The target was a phage tail protein from Amylibacter kogurei. The site was a surface of β-strands bordered by loops, and the binder was a nanobody, numbered sequentially along its chain. All structures and binding effects described here were computed predictions, not measurements.

Target sequence: MDAAQLTRKLVLETPVRIGDGAGGFTQTWQALGALWAHVSAKGVSERAHAGGTLSTLRHEITVRNAPIGDDQRPKPEQRFVEGTRIFIIETVAEADAFGRFLTCVAREEGLT

Starting nanobody: EVQLVESGGGLVQAGGSLRLSCVASGITISGRIMAWYRQPPGNERDWVATINKDFPLYADSVKGRFTVSRDNAKNTLYLQMNSLEPEDTATYYCWDFRSQIWGQGTLVTVSS

The strands included target V11, T14, V16, I18, Q30, A31, L32 and Q78, and the loops included target G69, D71 and Q72. The starting nanobody engaged them with all three CDRs and part of its framework. It served as the first reference, meaning the best design so far, from which each candidate was made and against which it was compared.

## Candidate 1

A35M, in CDR1, was predicted to stabilize the complex and became the reference. Alanine had only grazed target Q30, whereas the longer methionine packed against it, as did binder W47. This added packing may have outweighed the hydrogen bonds that binder Y37 and T50 lost to the same glutamine.

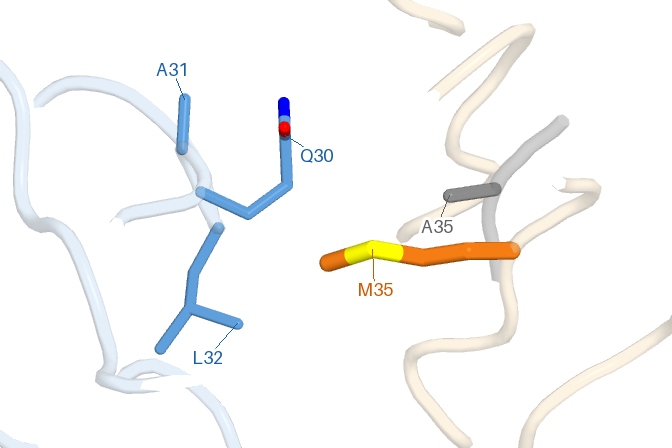
A35M beside target Q30, A31 and L32, with the old side chain gray, the new one orange and target residues blue. Here and below, any dashes link polar atoms that lie close in one sampled model; the text counts only contacts that most of the models share.

## Candidate 2

With N52T and F55D in CDR2 and F97Y in CDR3, predicted binding was improved, and all three were carried forward. Y97 kept phenylalanine's packing on target T14, L32 and D71, and its hydroxyl allowed a hydrogen bond to target Q78. T52 gave up a bond to the target L32 backbone, while position 55 made no persistent contact before or after. The tyrosine was a plausible contributor, but was not isolated here.

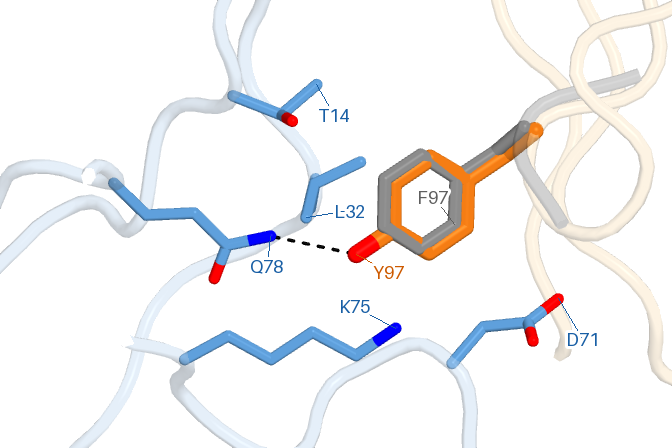
F97Y with target T14, L32, D71 and Q78.

## Candidate 3

The combination of M35A, P56A and Q100S underperformed in silico. Positions 56 (CDR2) and 100 (CDR3) had no lasting target contact in either form. Alanine at 35 surrendered most of the packing on target Q30, and binder I33 lost its backbone hydrogen bond to target D71. Binder Y37 and T50 regained their bonds to target Q30, apparently without compensating.

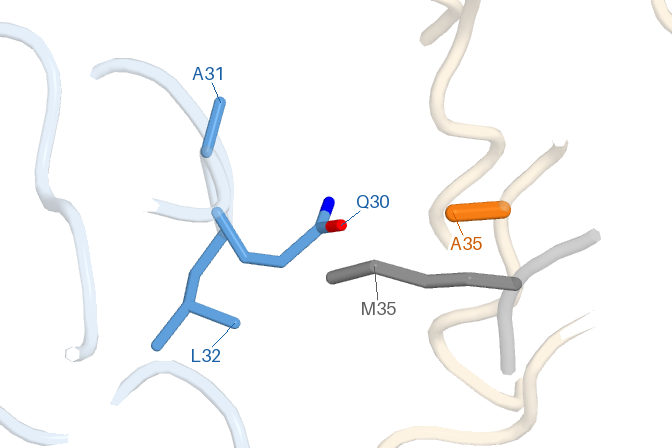
M35A near target Q30, A31 and L32.

## Candidate 4

Pairing M35A with the CDR3 mutation W95K gave higher predicted affinity, and this became the reference. Lysine only brushed target V16, where tryptophan had packed, but binder Y37 now packed there and hydrogen-bonded to target Q30. A35 maintained packing on target Q30, and framework E44 reached target T26. Removing two bulky side chains may have let the framework settle closer, although neither mutation could be credited alone.

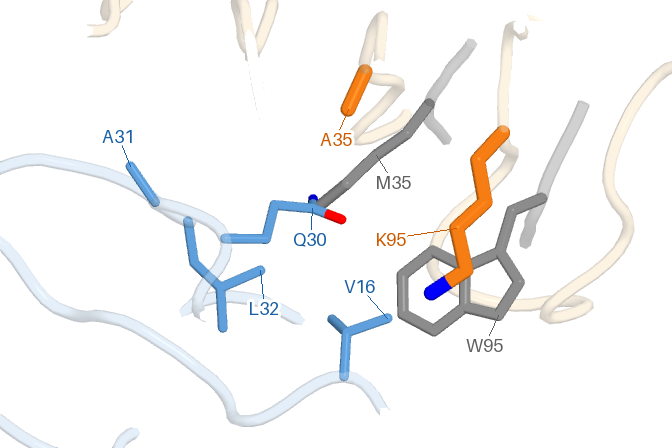
M35A and W95K with target V16 and Q30.

## Candidate 5

Y97F with R98I, both in CDR3, was predicted to destabilize the complex severely. The pair removed the hydroxyl that bonded to target Q78 and the charge that formed a salt bridge with target D71. The nanobody adopted another pose, with F97 on target V44, S55 and T56 and I98 on target G110 and L111, suggesting that these polar contacts had helped specify the site.

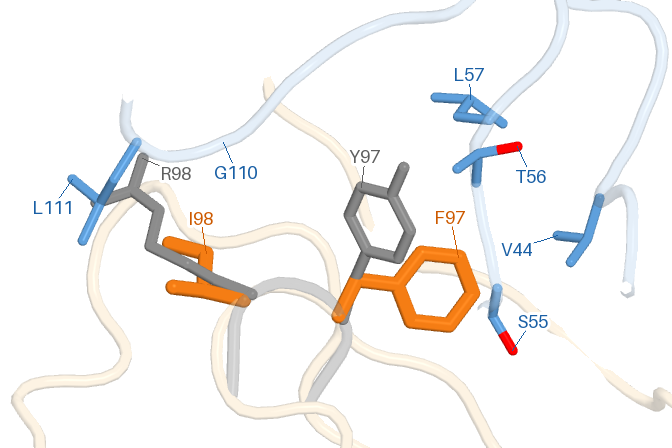
Y97F and R98I near target V44, S55, T56, G110 and L111, with the old binder laid onto the new pose.

## Candidate 6

The single reversion T52N reduced predicted binding. Threonine had barely contacted the target, whereas asparagine hydrogen-bonded to target Q72 and the target L32 backbone. However, binder K53 lost its own bond to target Q72, so the new bonds may have come at the expense of a better arrangement.

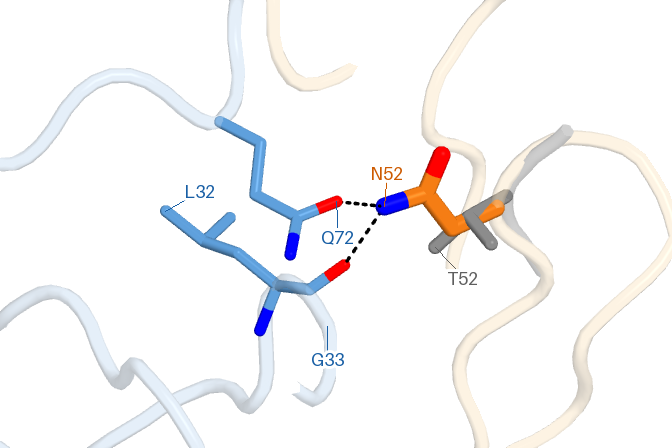
T52N with target L32 and Q72.

## Candidate 7

D55E, P56T and Y97E together underperformed by a wide margin in silico, and no reliable pose emerged. Positions 55 and 56 had not engaged the target steadily. Glutamate at 97 removed an aromatic ring and would have put a negative charge beside target D71, a likely but untested cause.

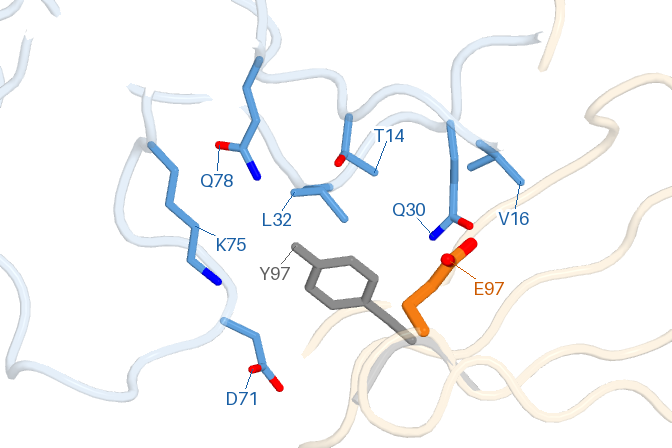
Y97E near target T14, L32, D71 and Q78, with the variant laid onto the reference pose.

## Candidate 8

Predicted affinity was much lower with A35M, L57F and R98K. M35 still packed on target Q30, F57 in CDR2 extended leucine's contacts to target A34, and K98 kept the salt bridge to target D71 while bonding to the target G69 backbone. Binder D46 lost its hydrogen bond to target T28, and binder W102 its packing on target I18. These changes did not readily explain so large a decline.

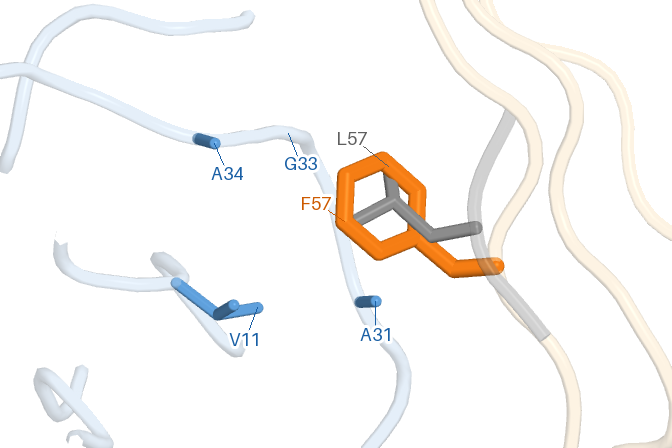
L57F with target V11, A31, G33 and A34.

## Candidate 9

T52N combined with Y97F was predicted to impair binding greatly. N52 bonded as in candidate 6, while F97 lost the hydrogen bond to target Q78 and the packing on target T14. Since T52N alone had cost less, the comparison suggested that the tyrosine hydroxyl mattered, perhaps by holding the ring in place.

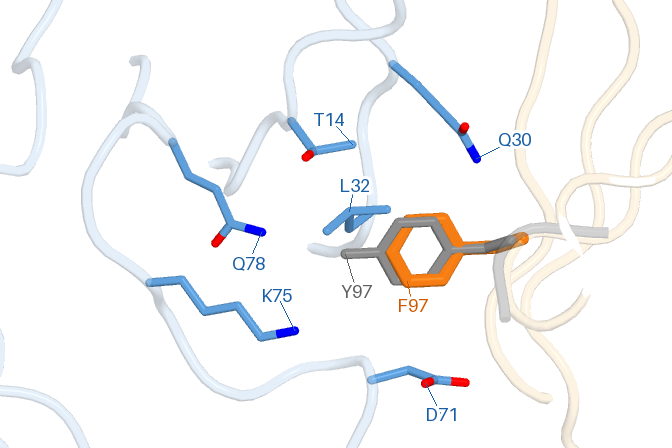
Y97F with target T14, L32, D71 and Q78.

## Candidate 10

L57E and R98G sharply reduced predicted binding and left the pose uncertain. Leucine had covered target V11, A31 and G33, a nonpolar patch poorly suited to a carboxylate. Glycine could not replace arginine's salt bridge to target D71. Either loss might have been responsible.

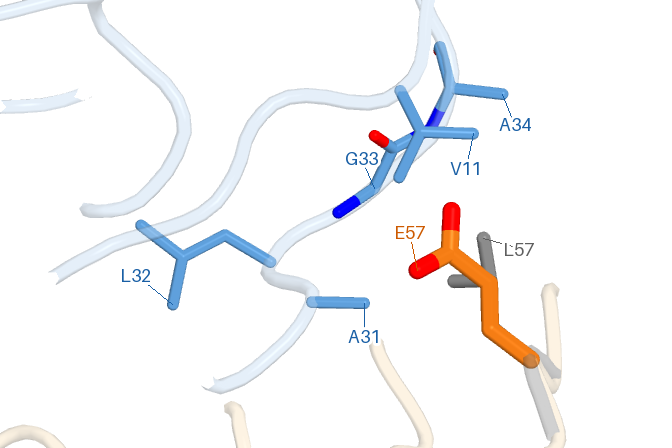
L57E near target V11, A31 and G33, with the variant laid onto the reference pose.

## Candidate 11

The set K53E, D54G and Y97F strongly underperformed in silico, yielding no dependable pose. In CDR2, K53 had hydrogen-bonded to target Q72, which D54 only skimmed. Reversing the lysine's charge near an acidic target loop may have compounded the removal of the hydroxyl that bonded to target Q78.

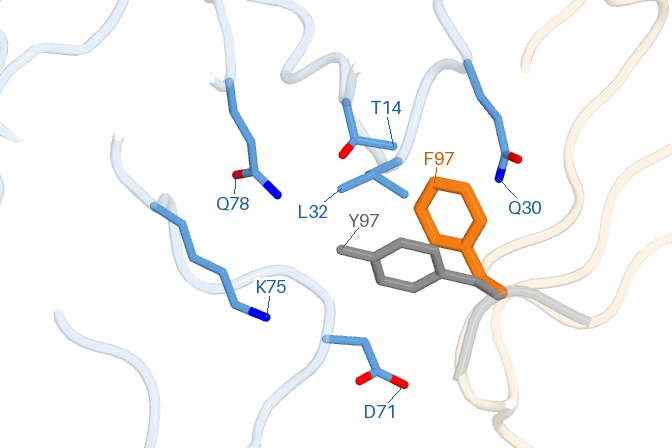
Y97F near target T14, L32, D71 and Q78, with the variant laid onto the reference pose.

## Candidate 12

R98W alone was predicted to destabilize the complex markedly, and the nanobody could not be placed with confidence. Arginine had both packed on target D71 and paired with its charge. Tryptophan offered bulk without charge, implying that nonpolar surface could not substitute for the salt bridge.

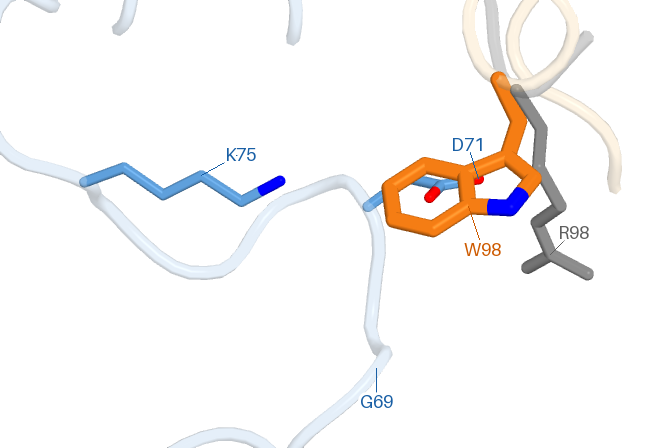
R98W near target G69, D71 and K75, with the variant laid onto the reference pose.

## Candidate 13

With L57I, Y97N and R98M, predicted affinity was far lower and no pose was trustworthy. Isoleucine preserved the nonpolar character facing target V11 and A31. The likelier causes lay in CDR3, where asparagine lacked a ring to cover target L32 and methionine lacked a charge for target D71.

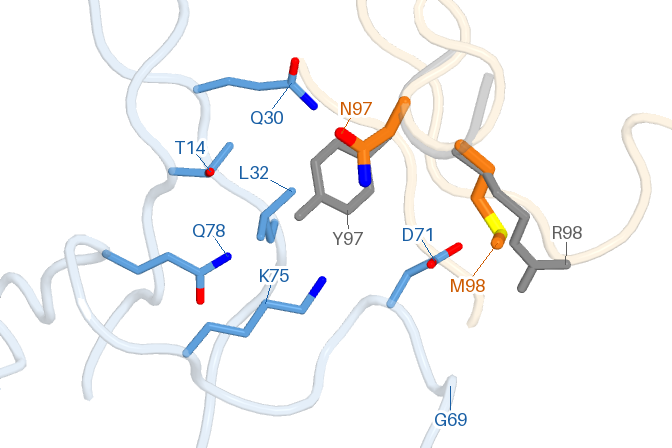
Y97N and R98M near target L32, D71 and Q78, with the variant laid onto the reference pose.

## Candidate 14

T50G plus Y97I was predicted to impair binding substantially. Glycine, in CDR2, lost threonine's packing on target A31 and its hydrogen bond to that residue's backbone. I97 packed on target T14 and Q30 but no longer reached target L32, D71 or Q78. Both mutations thus thinned the interface, and their effects could not be separated.

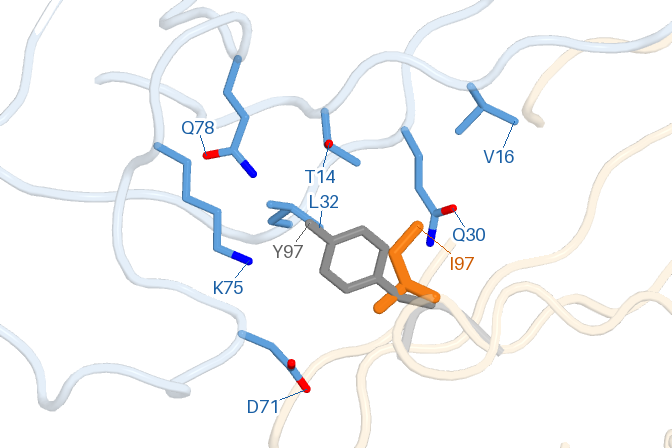
Y97I with target T14, Q30, L32, D71 and Q78.

## Candidate 15

Predicted binding was greatly reduced by I33Y, T52F and Y97N. I33, in CDR1, had fitted against target L32, D71 and Q72. In a different pose, Y33 met target L35, W36 and R64, F52 packed on target W36, and N97 merely brushed target D70. The original site may have lacked room for two added rings while also losing one at 97.

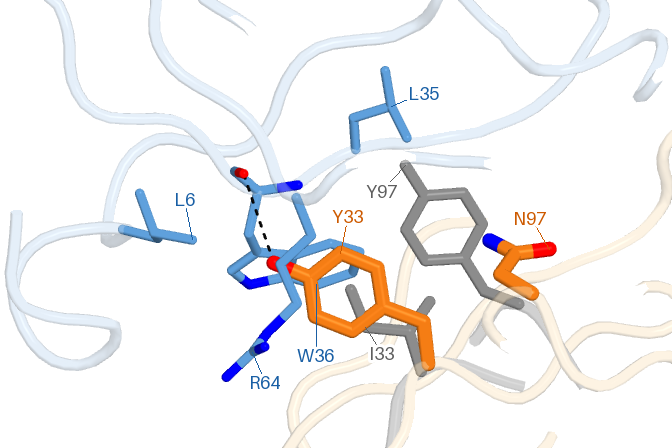
I33Y and Y97N near target L35, W36 and R64, with the old binder laid onto the new pose.

## Candidate 16

T52L underperformed in silico. Leucine packed on target Q72, which threonine had hardly touched, but binder I33 and K53 both lost their contacts with that glutamine. As with asparagine, a larger side chain seemed to displace useful neighbors.

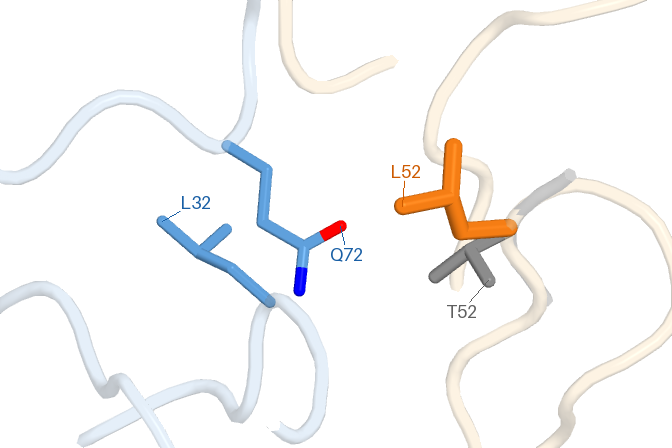
T52L with target L32 and Q72.

## Candidate 17

A35H together with R98Y gave much lower predicted affinity. The pose changed, with H35 leaving target Q30 for V44 and Y98 leaving target D71 for G110 and L111. This resembled candidate 5 and again suggested that the charge at 98 helped locate the nanobody, although histidine may also have contributed.

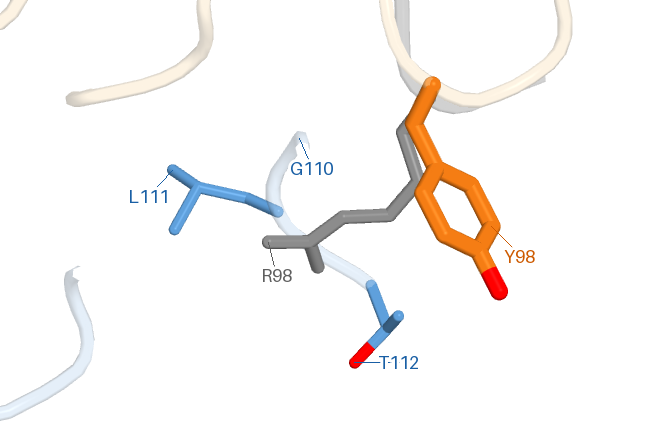
R98Y near target G110, L111 and T112, with the old binder laid onto the new pose.

## Candidate 18

T52R with K95S was predicted to destabilize the complex considerably. R52 formed a salt bridge with target D70 and hydrogen-bonded to target Q72, but binder I33 and K53 again lost hold of that glutamine. S95 made no lasting contact, and binder Y37 left target V16. Crowding at 52 may have contributed, but the mutations were not separated.

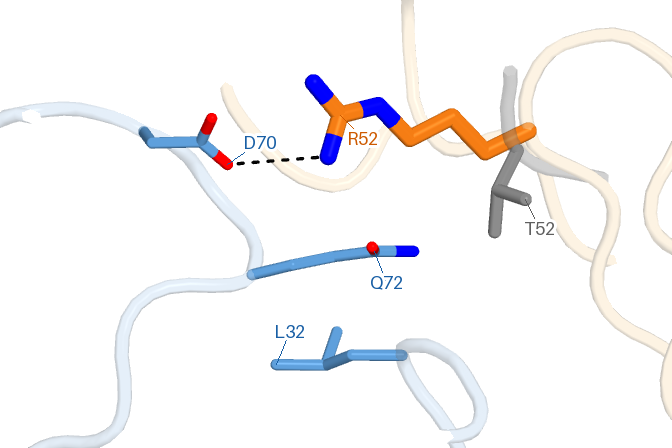
T52R with target L32, D70 and Q72.

## Final design and target preferences

Candidate 4 was the best design overall. It differed from the start by N52T, F55D, W95K and F97Y, had a confidently modelled interface, and was predicted to bind far better.

Final nanobody: EVQLVESGGGLVQAGGSLRLSCVASGITISGRIMAWYRQPPGNERDWVATITKDDPLYADSVKGRFTVSRDNAKNTLYLQMNSLEPEDTATYYCKDYRSQIWGQGTLVTVSS

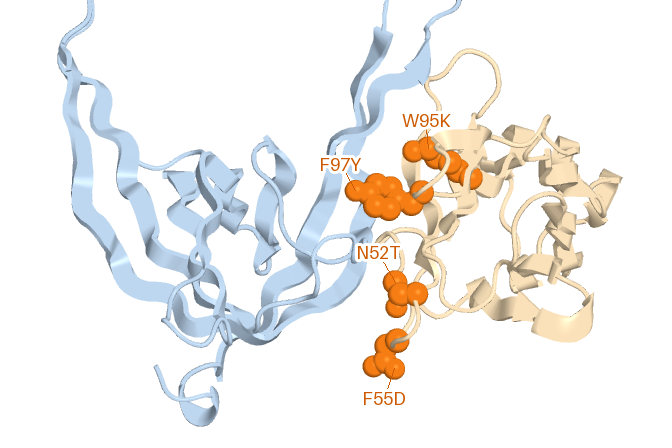
The final complex, with the target pale blue, the binder pale orange and side chains that differ from the start as orange spheres.

The predictions favored two CDR3 anchors: tyrosine at 97, covering target T14, L32 and D71 while bonding to target Q78, and arginine at 98, paired with target D71. Around them, binder I33 and L57 supplied aliphatic packing, T50 bonded to the target A31 backbone, and K53 bonded to target Q72, although these four were varied only in combination. Framework Y37, W47, R45 and W102 covered target V16, I18 and Q30, alongside alanine at 35 and lysine at 95, which were favored as a pair.

At binder position 52, the predictions preferred a small threonine that left target Q72 accessible to its neighbors. They argued against enlarging that residue, removing the ring or hydroxyl at 97, or losing the positive charge at 98, and they showed that additional local contacts did not by themselves make a better design.